# Stepwise mutation of a nanobody against late expression factor 11

The target was Alphabaculovirus late expression factor 11: MWLFKYGSHNINVYYLNQYYFFKSDEIKLLGSKIKNLHKYRTMRTILNEHEHIDVDHVLVYLNCFTDTEDIQNFILTKVYDVILNKKTY

The starting nanobody, numbered sequentially like the target, was: QVQLQESGGGLVQAGGSLTLSCAVSGLTDDVLSLGWFRQAPGKEREFVAAIGLLSGSTYYTDSVKGRFTISRDNAKNTVFLQMNSLKPEDTAVYYCAAFELYGSIRYYLRGEADYWGQGTQVTVSS

Computed backbone of the complex, before any changes:
Amino acid sequence: MWLFKYGSHNINVYYLNQYYFFKSDEIKLLGSKIKNLHKYRTMRTILNEHEHIDVDHVLVYLNCFTDTEDIQNFILTKVYDVILNKKTY
Amino acid sequence: QVQLQESGGGLVQAGGSLTLSCAVSGLTDDVLSLGWFRQAPGKEREFVAAIGLLSGSTYYTDSVKGRFTISRDNAKNTVFLQMNSLKPEDTAVYYCAAFELYGSIRYYLRGEADYWGQGTQVTVSS
């Protein structure tokens, strides 16, 4: 399990059986300016039904917003690099 | 509609290598990942490998780890399965598969897919 800080946000990540899990409640806090309302509603339903989601669902959710490009890059470059290479950050 | 067409199957000696390709067309924003399943004679279809379309994350069943590599070419919408150190137990029909948001919500099980190709035969002789 890893804890990453992005501004005031906590991003907990779990690695179990080859899968990375993010906490849906933490991910739901990360965007504000919706650009794709239809996909946003679909993703909110998924996040509400599952306490944990994988990285690809995280990225689909974040891409529903105009103001999450930096957070997406953070996840893909810093969080994911540390986790995939299993290095201490 | 999502369409998946496998190629690259064939006969190979144990210890050999083979690369499978899957041409993908008709992808929608709802497709989350692409992958490979296989079905040996008399057995159920089993998960082999998958790749996340946004993250690039790869996932493998334990029996192929270190021997098989899944990858993709974004420019050509093609997914590959590089199979090395092949064993007779790898003999099967290999299916390309696609997973949608709702259809593949069970991330850690990878037991089901929403779209399937026709399959390509891989035969590993001893």

All structures and binding effects here are computational predictions, not experimental findings.

## 1. CDR2 position 57

Serine 57 to isoleucine replaced a hydrogen-bond partner of target Tyr80. The variant showed a predicted gain in affinity and became the reference. Ile57 lay against target Val55, Tyr80 and Leu84, suggesting that this largely nonpolar patch suited a hydrocarbon side chain better than a hydroxyl.

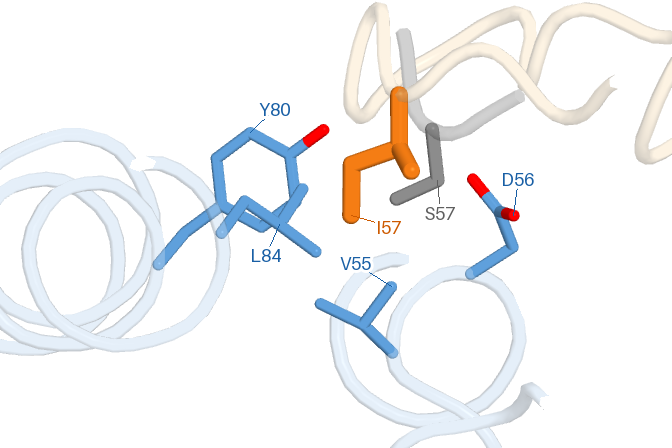
Serine 57 to isoleucine beside target Val55, Tyr80 and Leu84, with the old side chain gray, the new orange and target residues blue. In every panel, a dashed line is a polar contact in that particular model; only those that persist from model to model count as bonds in the text.

## 2. CDR3 position 109

Leucine 109 to asparagine altered a residue resting on target Tyr19. The swap gave a stronger predicted binder, which became the reference. Asn109 made no lasting target contact and binder Ile105 left target His50, so the contacts did not explain the gain.

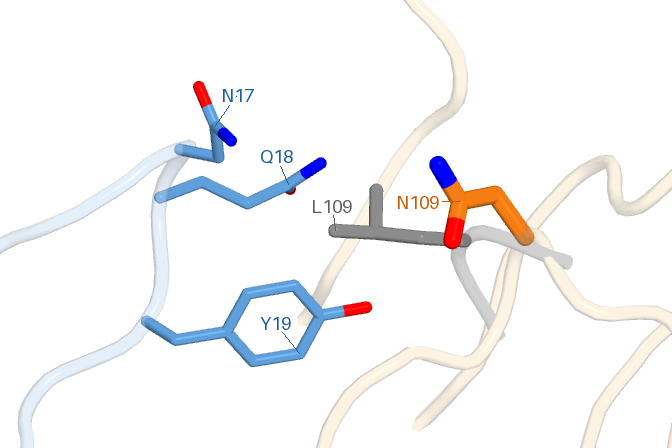
Leucine 109 to asparagine near target Asn17, Gln18 and Tyr19.

## 3. CDR2 position 52

Glycine 52 to leucine added bulk where the binder grazed target Asp56. It made predicted binding far worse. Leu52 and its neighbors engaged that aspartate, but backbone hydrogen bonds to target Lys39 and Gln18 disappeared. The added side chain may have wedged the binder out of register.

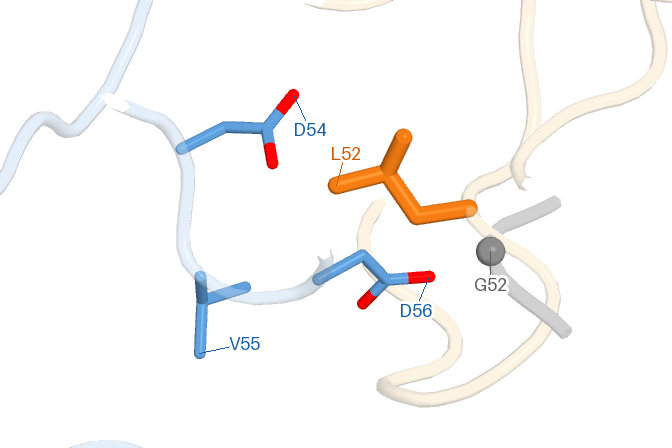
Glycine 52 to leucine beside target Asp54, Val55 and Asp56.

## 4. CDR3 positions 106 and 107

Arginine 106 to glutamate accompanied tyrosine 107 to glutamate. Both original residues brushed target Tyr19, and the arginine also Phe21. The variant was predicted to perform far worse than the reference. Glu106 had no stable partner, and Glu107 only grazed target His50. Added negative charge near target Asp54 was a possible cause.

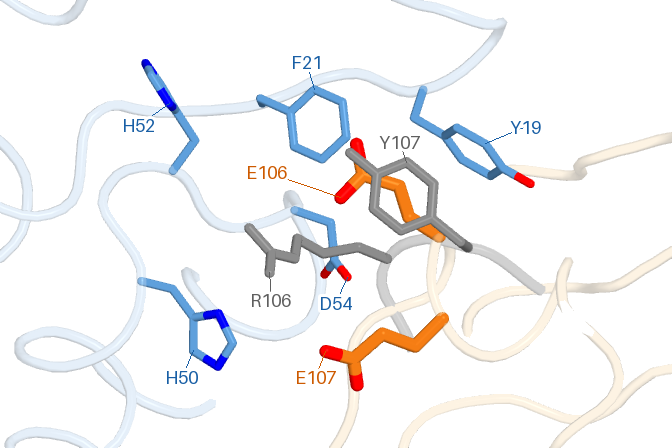
Arginine 106 and tyrosine 107 to glutamate near target Tyr19, Phe21, His50 and Asp54.

## 5. Positions 54 and 108

Leucine 54 to lysine was paired with tyrosine 108 to glutamate. The leucine contacted target Leu59 and Val60, the tyrosine target Tyr19. The binder bearing both underperformed the reference in prediction. Each kept its partners, and Lys54's backbone and Glu108 hydrogen-bonded to target Asp56 and Tyr19, respectively. Placing charges against greasy or aromatic surfaces may have outweighed those bonds.

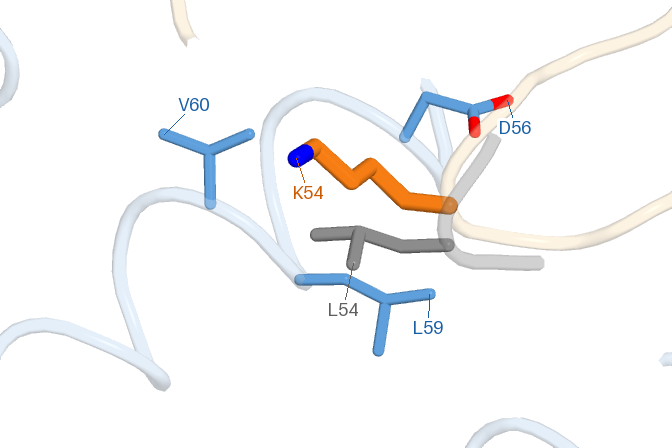
Leucine 54 to lysine beside target Asp56, Leu59 and Val60.

## 6. CDR3 position 108

Tyrosine 108 to tryptophan enlarged the ring lying on target Tyr19. This mutation hurt predicted binding. Trp108 kept that contact and added a hydrogen bond to the same residue, leaving the loss unexplained.

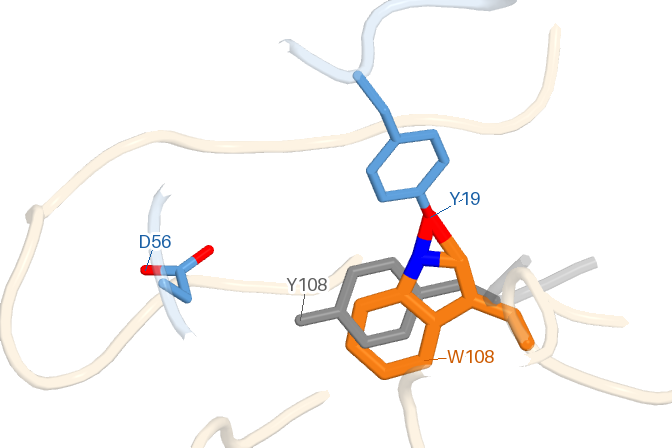
Tyrosine 108 to tryptophan near target Tyr19 and Asp56.

## 7. CDR2 position 55

Serine 55 to aspartate changed a residue hydrogen-bonded to target Asp56 and, through its backbone, Tyr80. The variant showed a large loss in predicted affinity. It could not be placed reliably on the target, plausibly because a carboxylate would repel target Asp56 where the small hydroxyl had bonded.

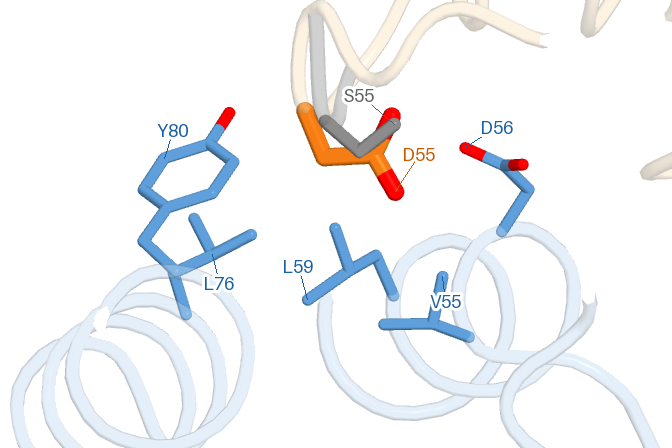
Serine 55 to aspartate, overlaid on the reference pose, near target Asp56, Leu59 and Tyr80.

## 8. CDR2 position 59

Tyrosine 59 to phenylalanine removed the hydroxyl from a residue that contacted target Gln18 and Tyr19 and hydrogen-bonded to Asp56. The swap gave a much weaker predicted binder. Phe59 retained only target Tyr19, and backbone bonds to target Gln18 and Tyr80 vanished. The hydroxyl probably helped anchor the region.

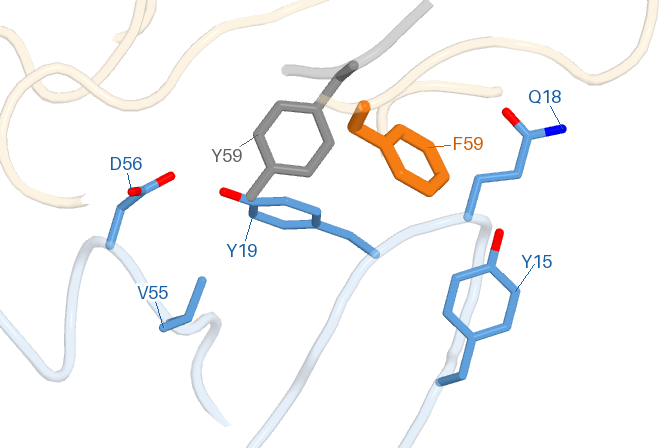
Tyrosine 59 to phenylalanine near target Gln18, Tyr19 and Asp56.

## 9. CDR3 position 108

Tyrosine 108 to phenylalanine stripped the hydroxyl from the ring touching target Tyr19. It made the modelled binding worse. Phe108 preserved the contact and binder Ile105 regained target His50, so no cause was evident.

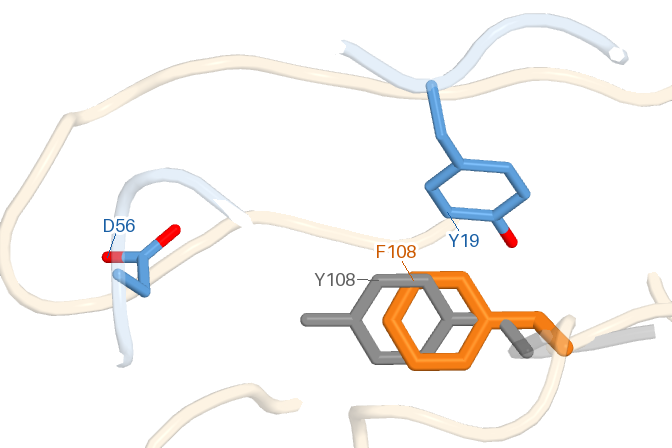
Tyrosine 108 to phenylalanine near target Tyr19 and Asp56.

## 10. CDR1 position 32

Leucine 32 to alanine shortened a side chain nestled against target Asp56 and His57. The variant was predicted to perform far below the reference. Ala32 no longer held either residue, and binder Tyr102 lost target Thr42. Leucine's length was probably needed to reach this helix.

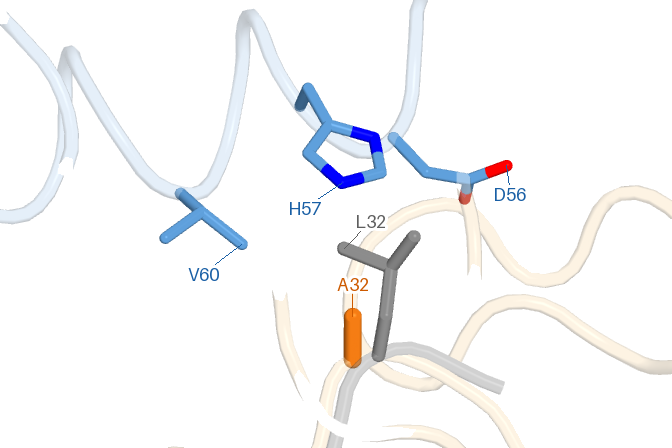
Leucine 32 to alanine near target Asp56, His57 and Val60.

## 11. Positions 57 and 107

Isoleucine 57 to glutamate accompanied tyrosine 107 to arginine. In the reference, the isoleucine met target Ile83 and the tyrosine skimmed target Tyr19. The binder bearing both greatly underperformed in prediction. Arg107 settled on target Tyr19, while Glu57 scarcely reached target Val55 and Tyr80. A charge on that nonpolar patch may have been costly, though neither mutation was isolated.

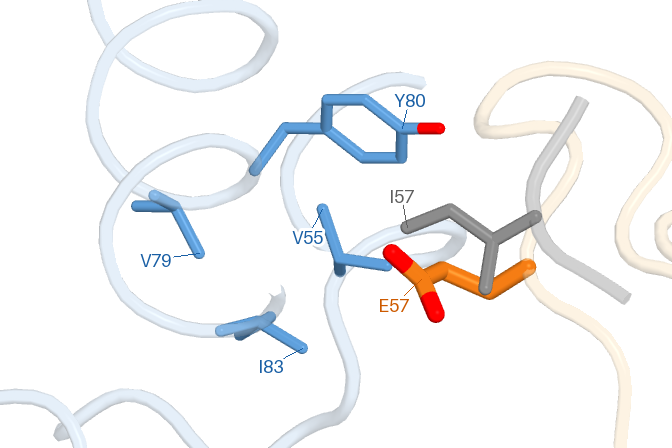
Isoleucine 57 to glutamate near target Val55, Tyr80 and Ile83.

## 12. Positions 54 and 101

Leucine 54 to tyrosine was combined with leucine 101 to isoleucine. Leu54 contacted target Leu59 and Val60, while Leu101 contacted target Lys39 and Met43 and bonded through its backbone to His57. The pair left predicted binding about unchanged and was not retained. Tyr54 added target Asp56, and Ile101 traded target Lys39 for Val60. Both apparently preserved the hydrophobic packing.

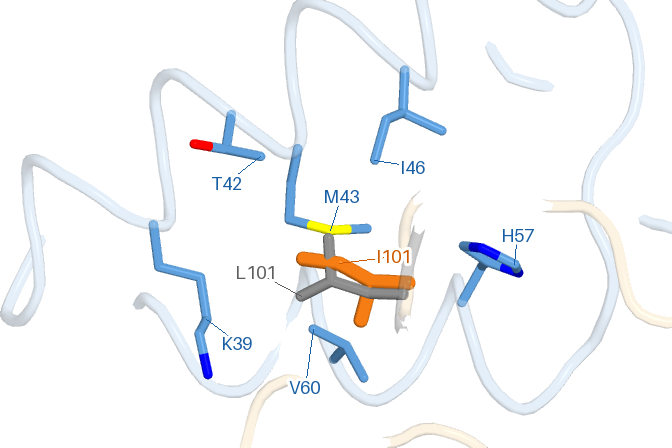
Leucine 101 to isoleucine near target Lys39, Met43, His57 and Val60.

## 13. CDR1 position 30

Aspartate 30 to glutamine neutralized a residue salt-bridged to target Lys39. The variant showed a loss in predicted affinity. Gln30 made only glancing contact with the lysine, suggesting that the charge pairing mattered.

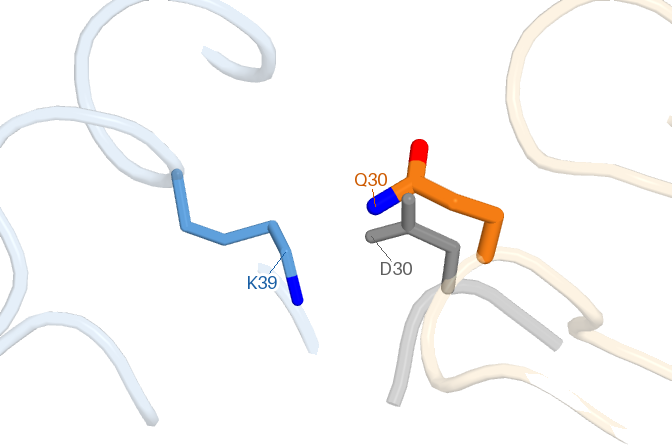
Aspartate 30 to glutamine beside target Lys39.

## 14. CDR2 position 55

Serine 55 to lysine put a positive charge at the site bonded to target Asp56 and Tyr80. The swap gave a far weaker predicted binder. Lys55 lost those bonds and lay against target Leu59 and Leu76, and the pose shifted. With step 7, this suggested that the site needed a small, neutral hydrogen-bonding residue.

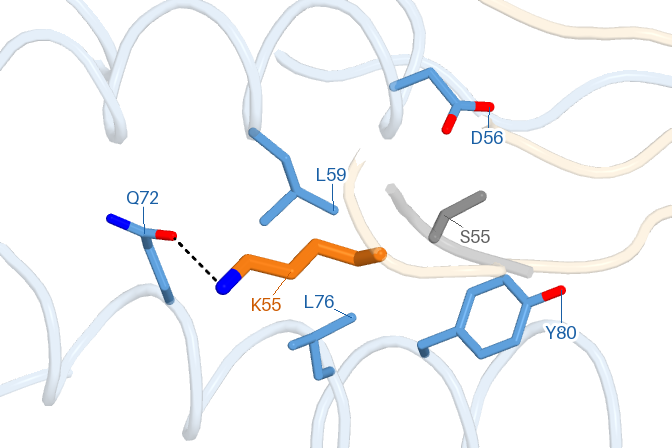
Serine 55 to lysine near target Asp56, Leu59, Leu76 and Tyr80.

## 15. CDR3 positions 104 and 108

Serine 104 to isoleucine accompanied tyrosine 108 to tryptophan. The serine had no consistent target partner, and the tyrosine rested on target Tyr19. The pair made predicted binding better and became the reference. Ile104 fitted against target His50, Ile53 and His57. Trp108 moved to target Phe21, His50 and Asp54, hydrogen-bonding to the aspartate, and binder Tyr107 engaged target Asp54 and Asp56. Since tryptophan alone had been unfavorable in step 6, Ile104 probably supplied the gain or enabled the ring's new placement, although it was never tried alone.

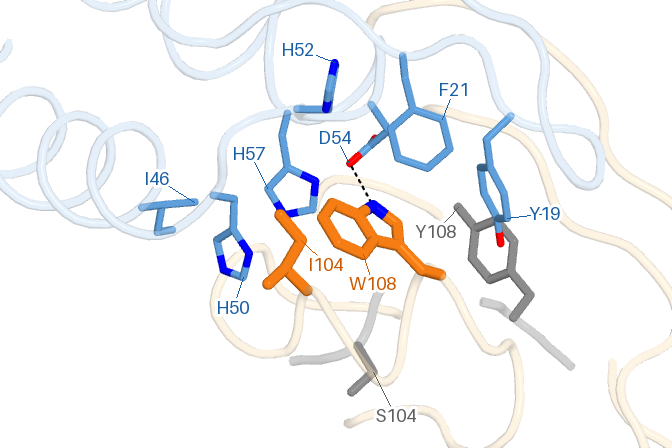
Serine 104 to isoleucine and tyrosine 108 to tryptophan near target Phe21, His50, Asp54 and His57, with the old binder overlaid on the new pose.

## 16. CDR2 positions 52 and 54

Glycine 52 to leucine was paired with leucine 54 to isoleucine. The glycine grazed target Asp56, and the leucine contacted target Leu59 and Val60. The variant was predicted to perform far worse than the reference. Both new residues pressed on target Asp56, Ile54 lost target Val60, and binder Tyr59 lost its bond to that aspartate. Crowding was plausible, as in step 3.

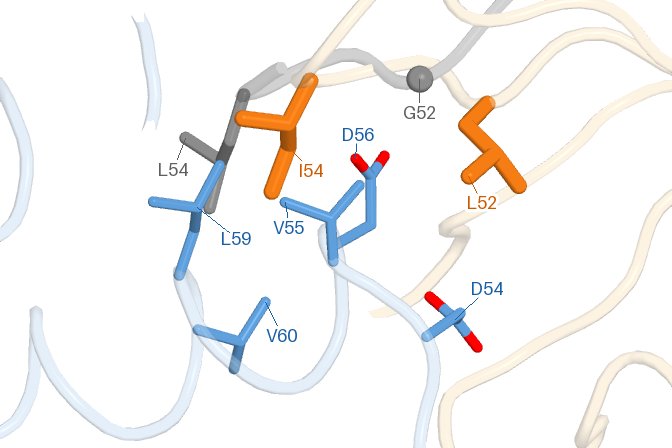
Glycine 52 to leucine and leucine 54 to isoleucine near target Asp56, Leu59 and Val60.

## 17. CDR2 position 52

Glycine 52 to leucine was next made alone, again at the point of slight contact with target Asp56. The binder bearing it fell far short of the reference in prediction. Leu52 pressed on target Asp54 and Asp56, the pose shifted, and binder Asp29 lost target Lys39. This mutation was thus sufficient for a large loss, probably for lack of room.

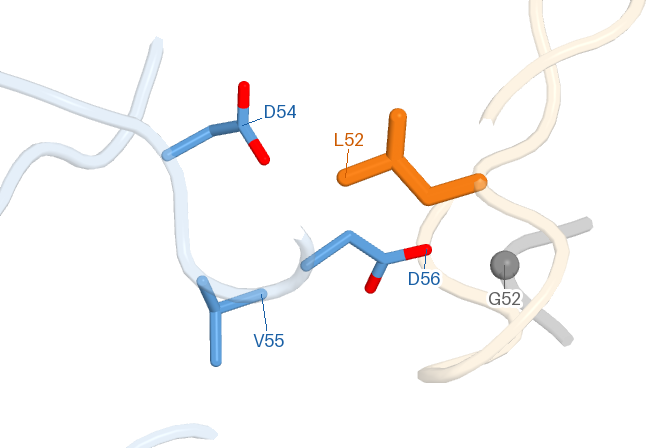
Glycine 52 to leucine beside target Asp54, Val55 and Asp56.

## Final design and target preferences

The best design, from step 15, carried Ile57, Ile104, Trp108 and Asn109. It had a confidently modelled interface and far better predicted binding than the starting nanobody.

Its sequence was: QVQLQESGGGLVQAGGSLTLSCAVSGLTDDVLSLGWFRQAPGKEREFVAAIGLLSGITYYTDSVKGRFTISRDNAKNTVFLQMNSLKPEDTAVYYCAAFELYGIIRYWNRGEADYWGQGTQVTVSS

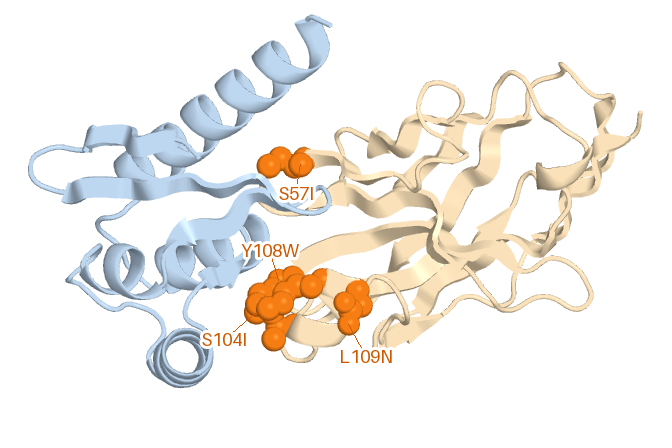
The final complex, with the target pale blue, the binder pale orange and side chains differing from the start as orange spheres.

The predictions favored a close fit around target Asp56, with binder Ser55 and Tyr59 supplying hydrogen bonds, Leu32 supplying packing and Gly52 leaving space. They also favored acidic binder Asp30 opposite target Lys39, which Asp29 engaged as well.

Nonpolar packing completed the modelled interface: binder Ile57 on target Tyr80 and Ile83, Leu54 on target Leu59 and Val60, Leu101 on target Met43, and Ile104 with Trp108 around target His50. Asparagine was preferred to leucine at binder position 109, for unclear reasons.

The predictions argued against bulk at binder position 52, either charge at 55, shortening Leu32, removing the Tyr59 hydroxyl, and replacing Tyr108 on its own. Every variant introducing a charged side chain also fared worse, although most carried a second mutation.